Q: The binder covers a largely helical surface on the large ribosomal subunit protein bL12 C-terminal domain-containing protein from Dictyobacter. How does it sit there?

The target sequence, possibly a single domain, is: MHIFGGFKNRSQQWEPEKPSFTSLQEEIVWDLTYKGKIFAIKTYRVRTGVGLREAKQAVESIERELKAAANPYMDTDKLQSMVQAGQKLQAIKYYREMTGVGLKEAKEAVDWLGASLCNR

The starting binder, a 91-residue minibinder, is: SKKKKIKKEIKILKEEVKDLKKELKKLKKKFKKLDNQVKNIKKNQDPNSPEVKKKIRSLQQQMLDTFIEMFFVTQEIANLKVEIFMLKLQL

Predicted starting complex, target first:
């Protein structure tokens, strides 16, 4: 029974069990995907012995590669299409889903995107 | 202790959020500067000139590129805030 020691039973209960990795980069990618950045930085420090700042920089570099491979332009293309179609409320909702920001900030961002897309 | 390690991890993430917010502020200033340049051109120059139209298009492309950078920085801030929240639940 792991009720009070069950840190895995909270918001993370659908995470897969961690495989064994020989490659540091693969382990960091797995940690970023399923555990979050803080665990990835910890793993990097344990595996390499480097300091916190260096580990953070290395993990952030891997994270940027991972986000680029996930095709971040496709997400902004959808947002741009909504704005160009006059679907402002849908664009605001989508922006909030993708960024987690409040309504006021999302409305401001959608207005800024609209200014960027104004006819040339 | 485990809680002490979690508090250290939270501190790291909070520092990263602070750095990303500084970057976002710089990007917002860049966006507003470009937008003001477009507005000034539209006010002060011939809108039918092919060279003026080309200049506005170039500035608006830079605005779009800047917006895309702001979008991804904003997403990263949100992701880190969720990680911090999840870690705090373990305390």
């Amino acid at each position: 029974m792991h009720i009070f020691g069950g840190f895995k039973n909270r918001s993370q209960q659908w995470e897969p069990e961690k495989p064994s990795f020989t490659s540091l980069q693969e382990e960091i990618v797995w940690d970023l995907t399923y555990k979050g950045k803080i665990f990835a930085i910890k793993t990097y420090r344990v595996r390499t012995g480097v300091g916190l700042r260096e580990a953070k920089q290395a993990v952030e570099s891997i994270e940027r590669e991972l986000k680029a491979a996930a095709n971040p332009y496709m997400d902004t293309d959808k947002l741009q299409s909504m704005v160009q179609a006059g679907q402002k409320l849908q664009a605001i909702k989508y922006y909030r889903e993708m960024t987690g920001v409040g309504l006021k900030e999302a409305k401001e961002a959608v207005d800024w995107l609209g200014a960027s897309l104004c006819n040339r | 202790s485990k809680k002490k390690k979690i508090k250290k991890e939270i501190k790291i993430l909070k520092e990263e959020v602070k750095d990303l917010k500084k970057e976002l502020k710089k990007l917002k200033k860049k966006f507003k500067k470009l937008d003001n340049q477009v507005k000034n051109i539209k006010k002060n120059q011939d809108p039918n000139s092919p060279e003026v139209k080309k200049k506005i298009r170039s500035l608006q492309q830079q605005m779009l590129d800047t917006f895309i950078e702001m979008f991804f920085v904003t997403q990263e801030i949100a992701n880190l805030k969720v990680e911090i929240f999840m870690l705090k639940l373990q305390l």

A: It has two helices. The first meets target W112 through K28, F31 and K32. The second lays M63, L64, F67, M70 and F71 along a mostly nonpolar stretch that includes target L79, Y95, M98, L113 and L117. All structures here are computed, and each effect on binding is a judgment drawn from how a prediction model rates the interface, with nothing measured. Each design is compared with the template, the best one so far.

Q: What does the replacement L13Y do?

A: It leaves predicted binding about the same. Neither side chain at this first-helix position keeps in touch with the target. The binder moves, with F31 gaining target S116 as L64 loses it, but the template stays.

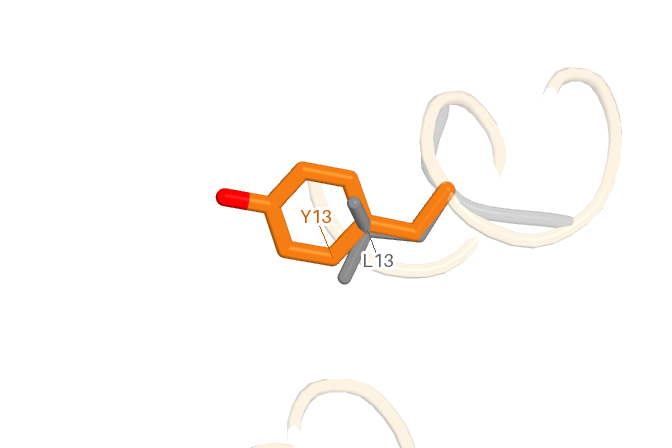
L13Y, with the old side chain gray and the new one orange; target residues, blue in these close-ups, are too distant to appear. Here and below, any dashes link polar atoms that lie close in one sampled model; some don't hold up in repeat predictions, and the text doesn't count them.

Q: And K32Y?

A: The design ties with the template by the score. Lysine already lies against target W112. Tyrosine keeps that contact and adds a hydrogen bond, which brings no evident benefit, so K32 stays.

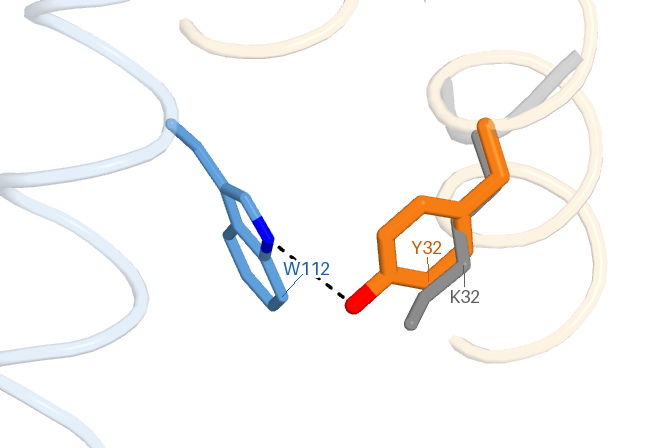
K32Y beside target W112.

Q: What about S58Q, in the second helix?

A: No real change in binding is predicted. Serine and the longer glutamine both lack a lasting contact with the target, and the replacement is not kept.

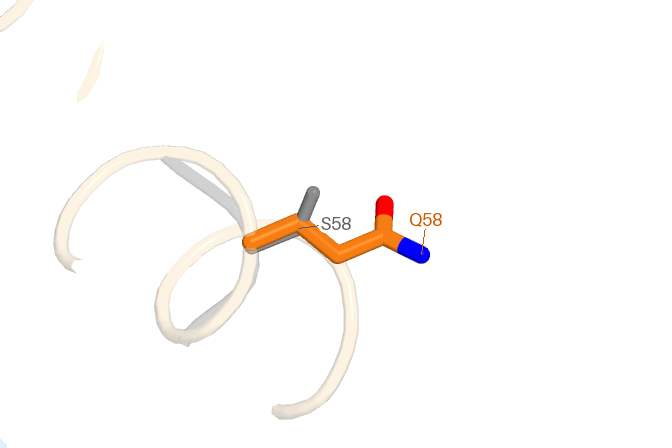
S58Q, with no target residue near enough to draw.

Q: How does E9K+F72P+M86K fare?

A: It is predicted to weaken binding. Binder positions 9 and 86 are clear of the target before and after. Proline gives up F72's contact with target T76, and L64 loses target Q80. Proline also lacks the backbone NH that a helix needs, making it the likeliest cause, though it is not tested alone.

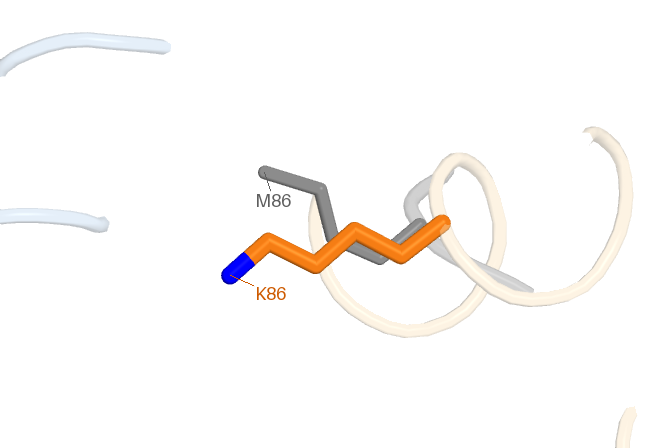
M86K, with no target residue within drawing range.

Q: What happens with L64A+A78G?

A: This design is far inferior by the score, and the model cannot place it reliably. In the template, L64 rests against target Q80, S116 and L117, while A78 only grazes target T99. Alanine would leave much of the leucine's space empty, and glycine tends to loosen a helix. Either could contribute.

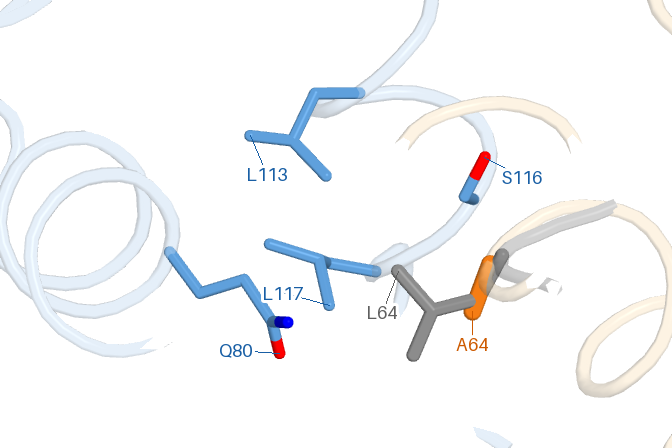
L64A with target Q80, L113, S116 and L117.

Q: And Q60R+F85R?

A: The pair is predicted to strengthen binding and becomes the template. R60 retains the glutamine's hydrogen bond to the backbone of target C118 and also leans against that residue. Farther along the helix, F85 has no regular partner, whereas R85 forms a salt bridge with target E65. A positive charge plausibly suits that acidic neighbor, but the two replacements share the credit.

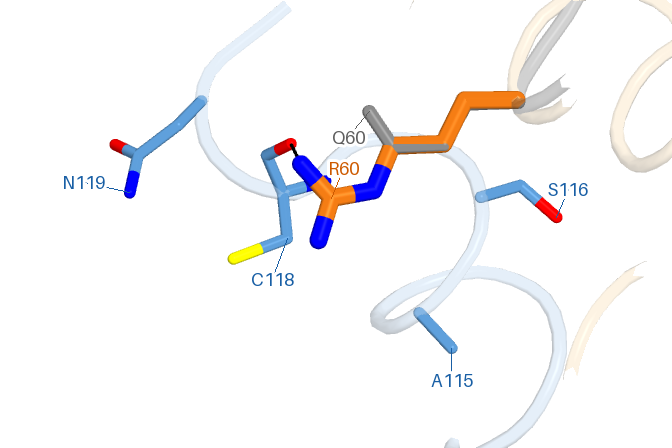
Q60R with target A115, S116, C118 and N119.

Q: What does L64N do?

A: Predicted binding weakens. Asparagine trades the leucine's packing against target Q80, S116 and L117 for a hydrogen bond to S116. The binder resettles, with F31 reaching target S116 while V82 and R85 lose target E65. A small polar group seems a poor substitute for leucine's nonpolar bulk here.

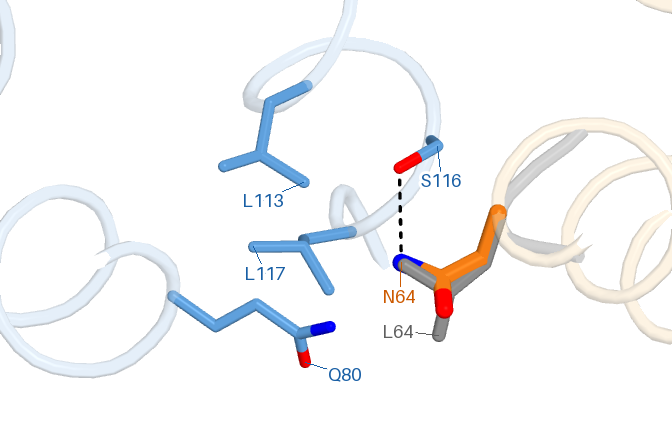
L64N with target Q80, L113, S116 and L117.

Q: What comes of M63F+F67P+V82A?

A: It is predicted to weaken binding greatly, leaving no dependable bound arrangement. In the template, M63 meets target A115 and S116, V82 meets target E65, and F67 nestles among target L79, Y95, A109 and L113. Proline at 67 both removes that ring and probably distorts the helix, although the other replacements may add to the loss.

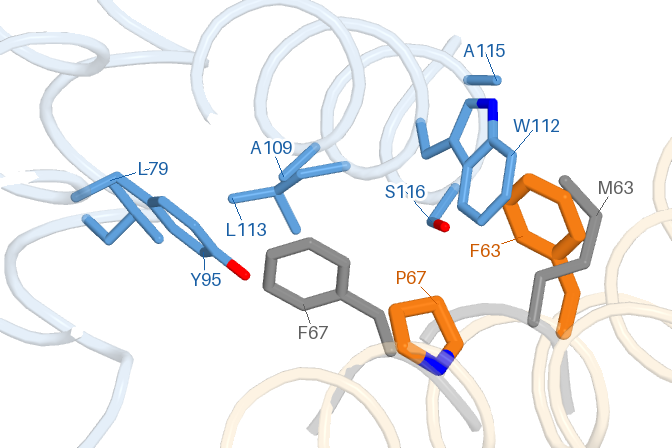
F67P and M63F with target L79, Y95, A109, W112, L113, A115 and S116.

Q: And F67M by itself?

A: It is far inferior by the score, with no trustworthy placement on the target. Methionine is nonpolar and comfortable in a helix, so those qualities are evidently insufficient. The hollow around target L79, A109 and L113 appears to need the broad, rigid ring of phenylalanine.

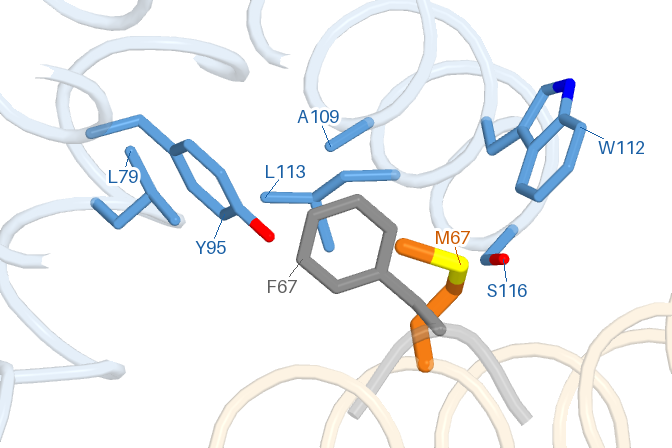
F67M with target L79, Y95, A109, W112, L113 and S116.

Q: How about L64M+I68K+F71H?

A: A large weakening of binding is predicted, and the binder's position becomes uncertain. The design changes the leucine beside target L117, an isoleucine that just brushes target T76 and Q80, and a phenylalanine set against target T76, Y95, M98 and T99. Histidine may be too polar for that patch, but the three effects cannot be separated.

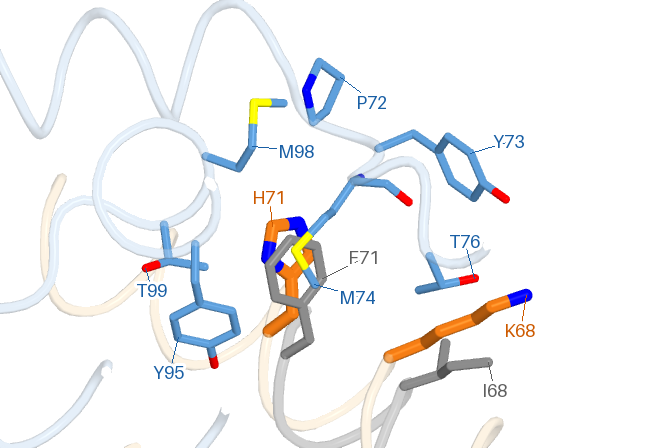
F71H and I68K with target P72, Y73, M74, T76, Y95, M98 and T99.

Q: What does N79K do?

A: It is superior by the score and becomes the template. N79 only skims target A69, and K79 has no persistent partner in this model, so direct contacts do not explain the gain. The binder repositions: I68 reaches target Y73 and F71 adds target D75 and L79, while V82 and R85 part from target E65. The benefit may come from that new seating.

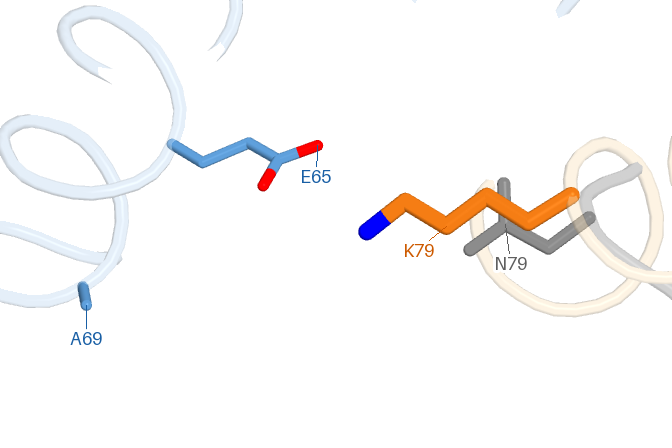
N79K near target E65 and A69.

Q: And R60Q+I68K+L89I?

A: This combination is predicted to strengthen binding and is carried forward as the template. Q60 keeps the hydrogen bond to the backbone of target C118 without arginine's extra packing. K68 touches target T76 but gives up isoleucine's contact with target Y73. Near the binder's end, where L89 has no stable partner, I89 fits against target F21, E26, V29 and W30.

The binder also moves. F67 exchanges target Y95 for T76, F71 gains target M74, and Q75 gains target Y73 while losing a hydrogen bond to target D75. F72 loses target P72. The largely nonpolar patch around I89 is an attractive explanation, though no design isolates it.

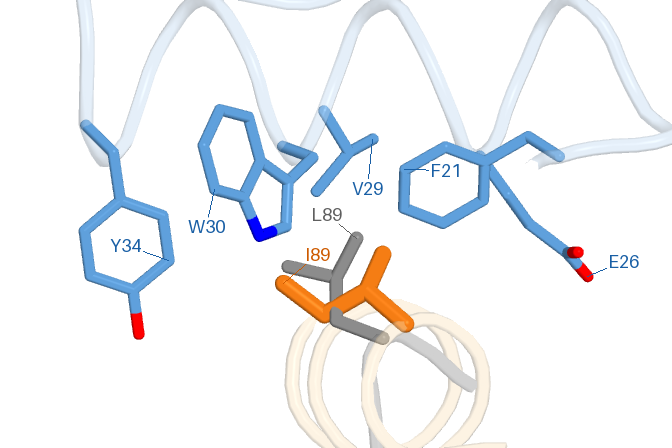
L89I with target F21, E26, V29, W30 and Y34.

Q: What is the effect of D35A+F71Y+K88Q?

A: The design is inferior by the score. Alanine drops D35's faint contact with target A115, and Q88 stays against target E26 but lacks lysine's complementary charge. Y71 keeps the phenylalanine's neighbors except target M74, and A78 loses target T99. The added hydroxyl or the missing charge could be responsible.

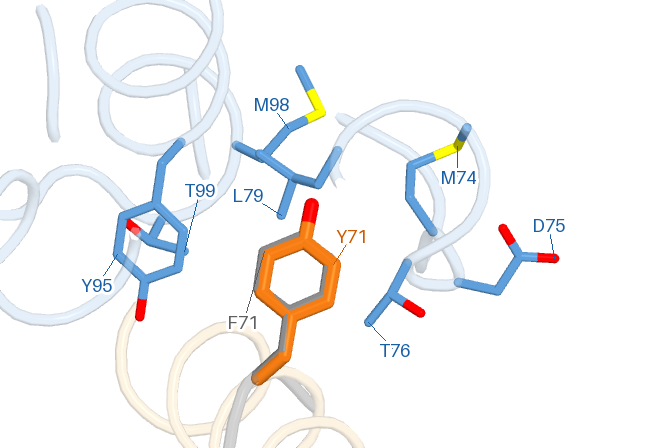
F71Y with target M74, D75, T76, L79, Y95, M98 and T99.

Q: What about F72L?

A: It is predicted to weaken binding sharply. Leucine still touches target Y73, as phenylalanine does, but F71 loses target L79, A78 loses target T99, and Q75 loses its hydrogen bond to the backbone of target M74. The aromatic ring against Y73 may hold this stretch of helix in position.

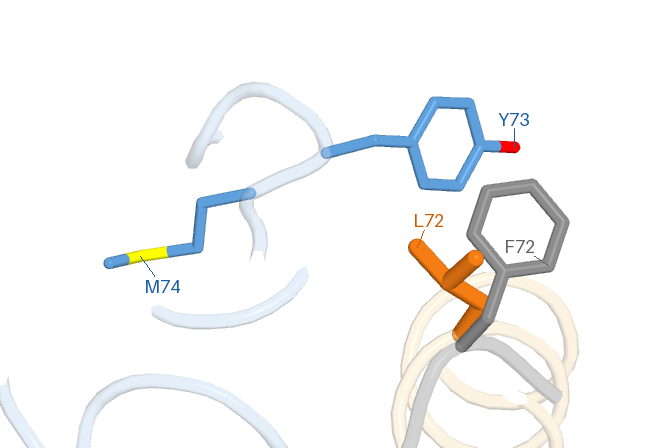
F72L beside target Y73 and M74.

Q: And K26E+F71V?

A: Predicted binding is essentially unchanged, and the template stands. Binder position 26 stays clear of the target. Valine retains only target M74 and T76 from the ring's broad footprint. K28 loses its salt bridge with target E105, and L64 and F67 lose some packing. However, Q75 gains hydrogen bonds to the backbone of target P72 and M98, which may compensate.

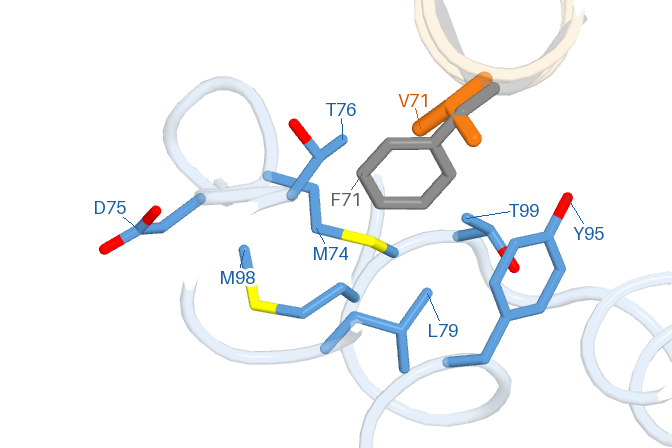
F71V with target M74, D75, T76, L79, Y95, M98 and T99.

Q: How does D35N+T74F do?

A: It falls far below the template by the score. N35 grazes target A115 just as aspartate does. T74 touches target T99, and phenylalanine extends that reach to target V101 and E105. Despite new contacts by Q60, F67 and Q75, F71 loses target D75 and L79, and Q75 loses its bond to the backbone of target M74. The added bulk may disturb the helix's seating.

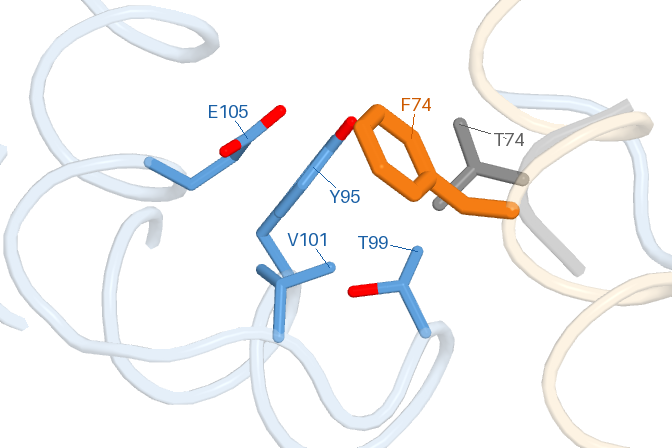
T74F with target Y95, T99, V101 and E105.

Q: What happens with K33S+F71V?

A: It is level with the template by the score and is not adopted. Binder position 33 is out of contact either way, and V71 touches only target M74. K28's salt bridge and some packing by F67 and A78 disappear, while Q75 again bonds to the backbone of target P72 and M98. The ring at 71 therefore seems dispensable in this template, perhaps because Q75 adjusts.

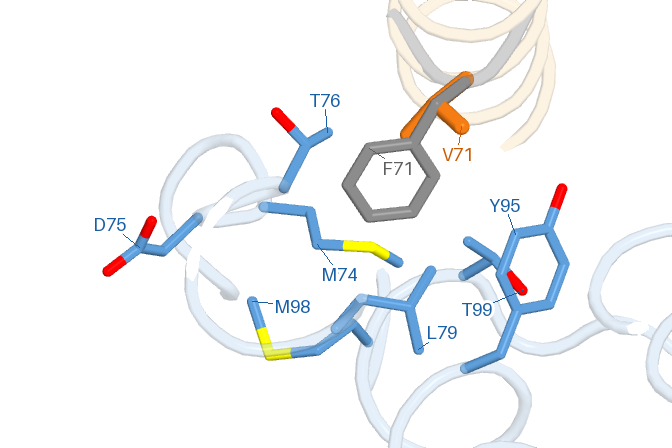
F71V among target M74, D75, T76, L79, Y95, M98 and T99.

Q: And T74F alone?

A: A large loss of binding is predicted, so this replacement does the harm even without D35N. The ring again adds target V101 and E105 to threonine's contact with T99, and F67 regains target Y95. Yet F71 loses target L79, A78 loses target T99, and I89 loses target E26. Touching more residues locally seems to cost fit along the helix.

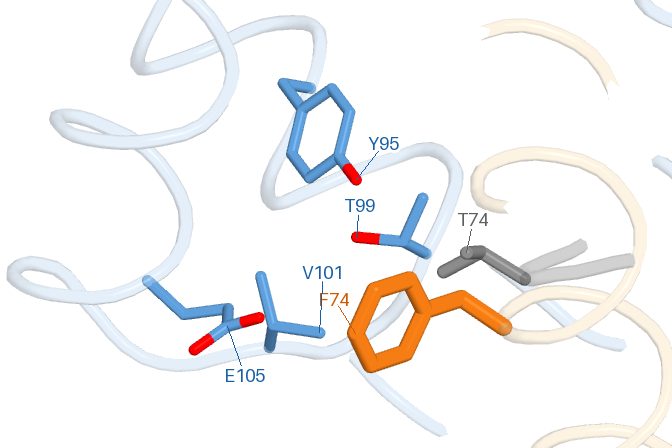
T74F beside target Y95, T99, V101 and E105.

Q: Which design is best overall?

A: The one reached with R60Q+I68K+L89I, which differs from the start by I68K+N79K+F85R+L89I. It is far superior to the start by the score, and its interface is predicted with confidence. In the model of this finished complex, K79 does hydrogen-bond to the backbone of target A69 and N71, and R85 again pairs with target E65.

Its sequence is: SKKKKIKKEIKILKEEVKDLKKELKKLKKKFKKLDNQVKNIKKNQDPNSPEVKKKIRSLQQQMLDTFKEMFFVTQEIAKLKVEIRMLKIQL

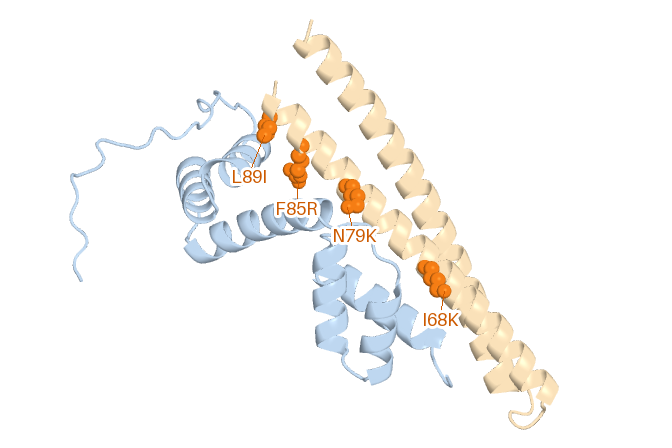
The whole final complex, with the target pale blue, the binder pale orange and side chains that differ from the start as orange spheres.

Q: What does this target want from a binder?

A: The predictions favor an unbroken second helix with phenylalanine at 67 against target L79, A109 and L113, leucine at 64 against target S116 and L117, and phenylalanine at 72 against target Y73. Position 74 suits a small side chain such as threonine, while 71 accepts phenylalanine or valine. Lysine is favored at 79. Arginine at 85 near target E65 and isoleucine at 89 near target F21, V29 and W30 extend the interface, though their support comes only from combined replacements. The first helix covers target W112, with no gain from tyrosine at 32.

The predictions argue against methionine at 67, asparagine at 64, leucine at 72 and a bulky ring at 74. Less directly, they also disfavor proline or glycine within the binding helix.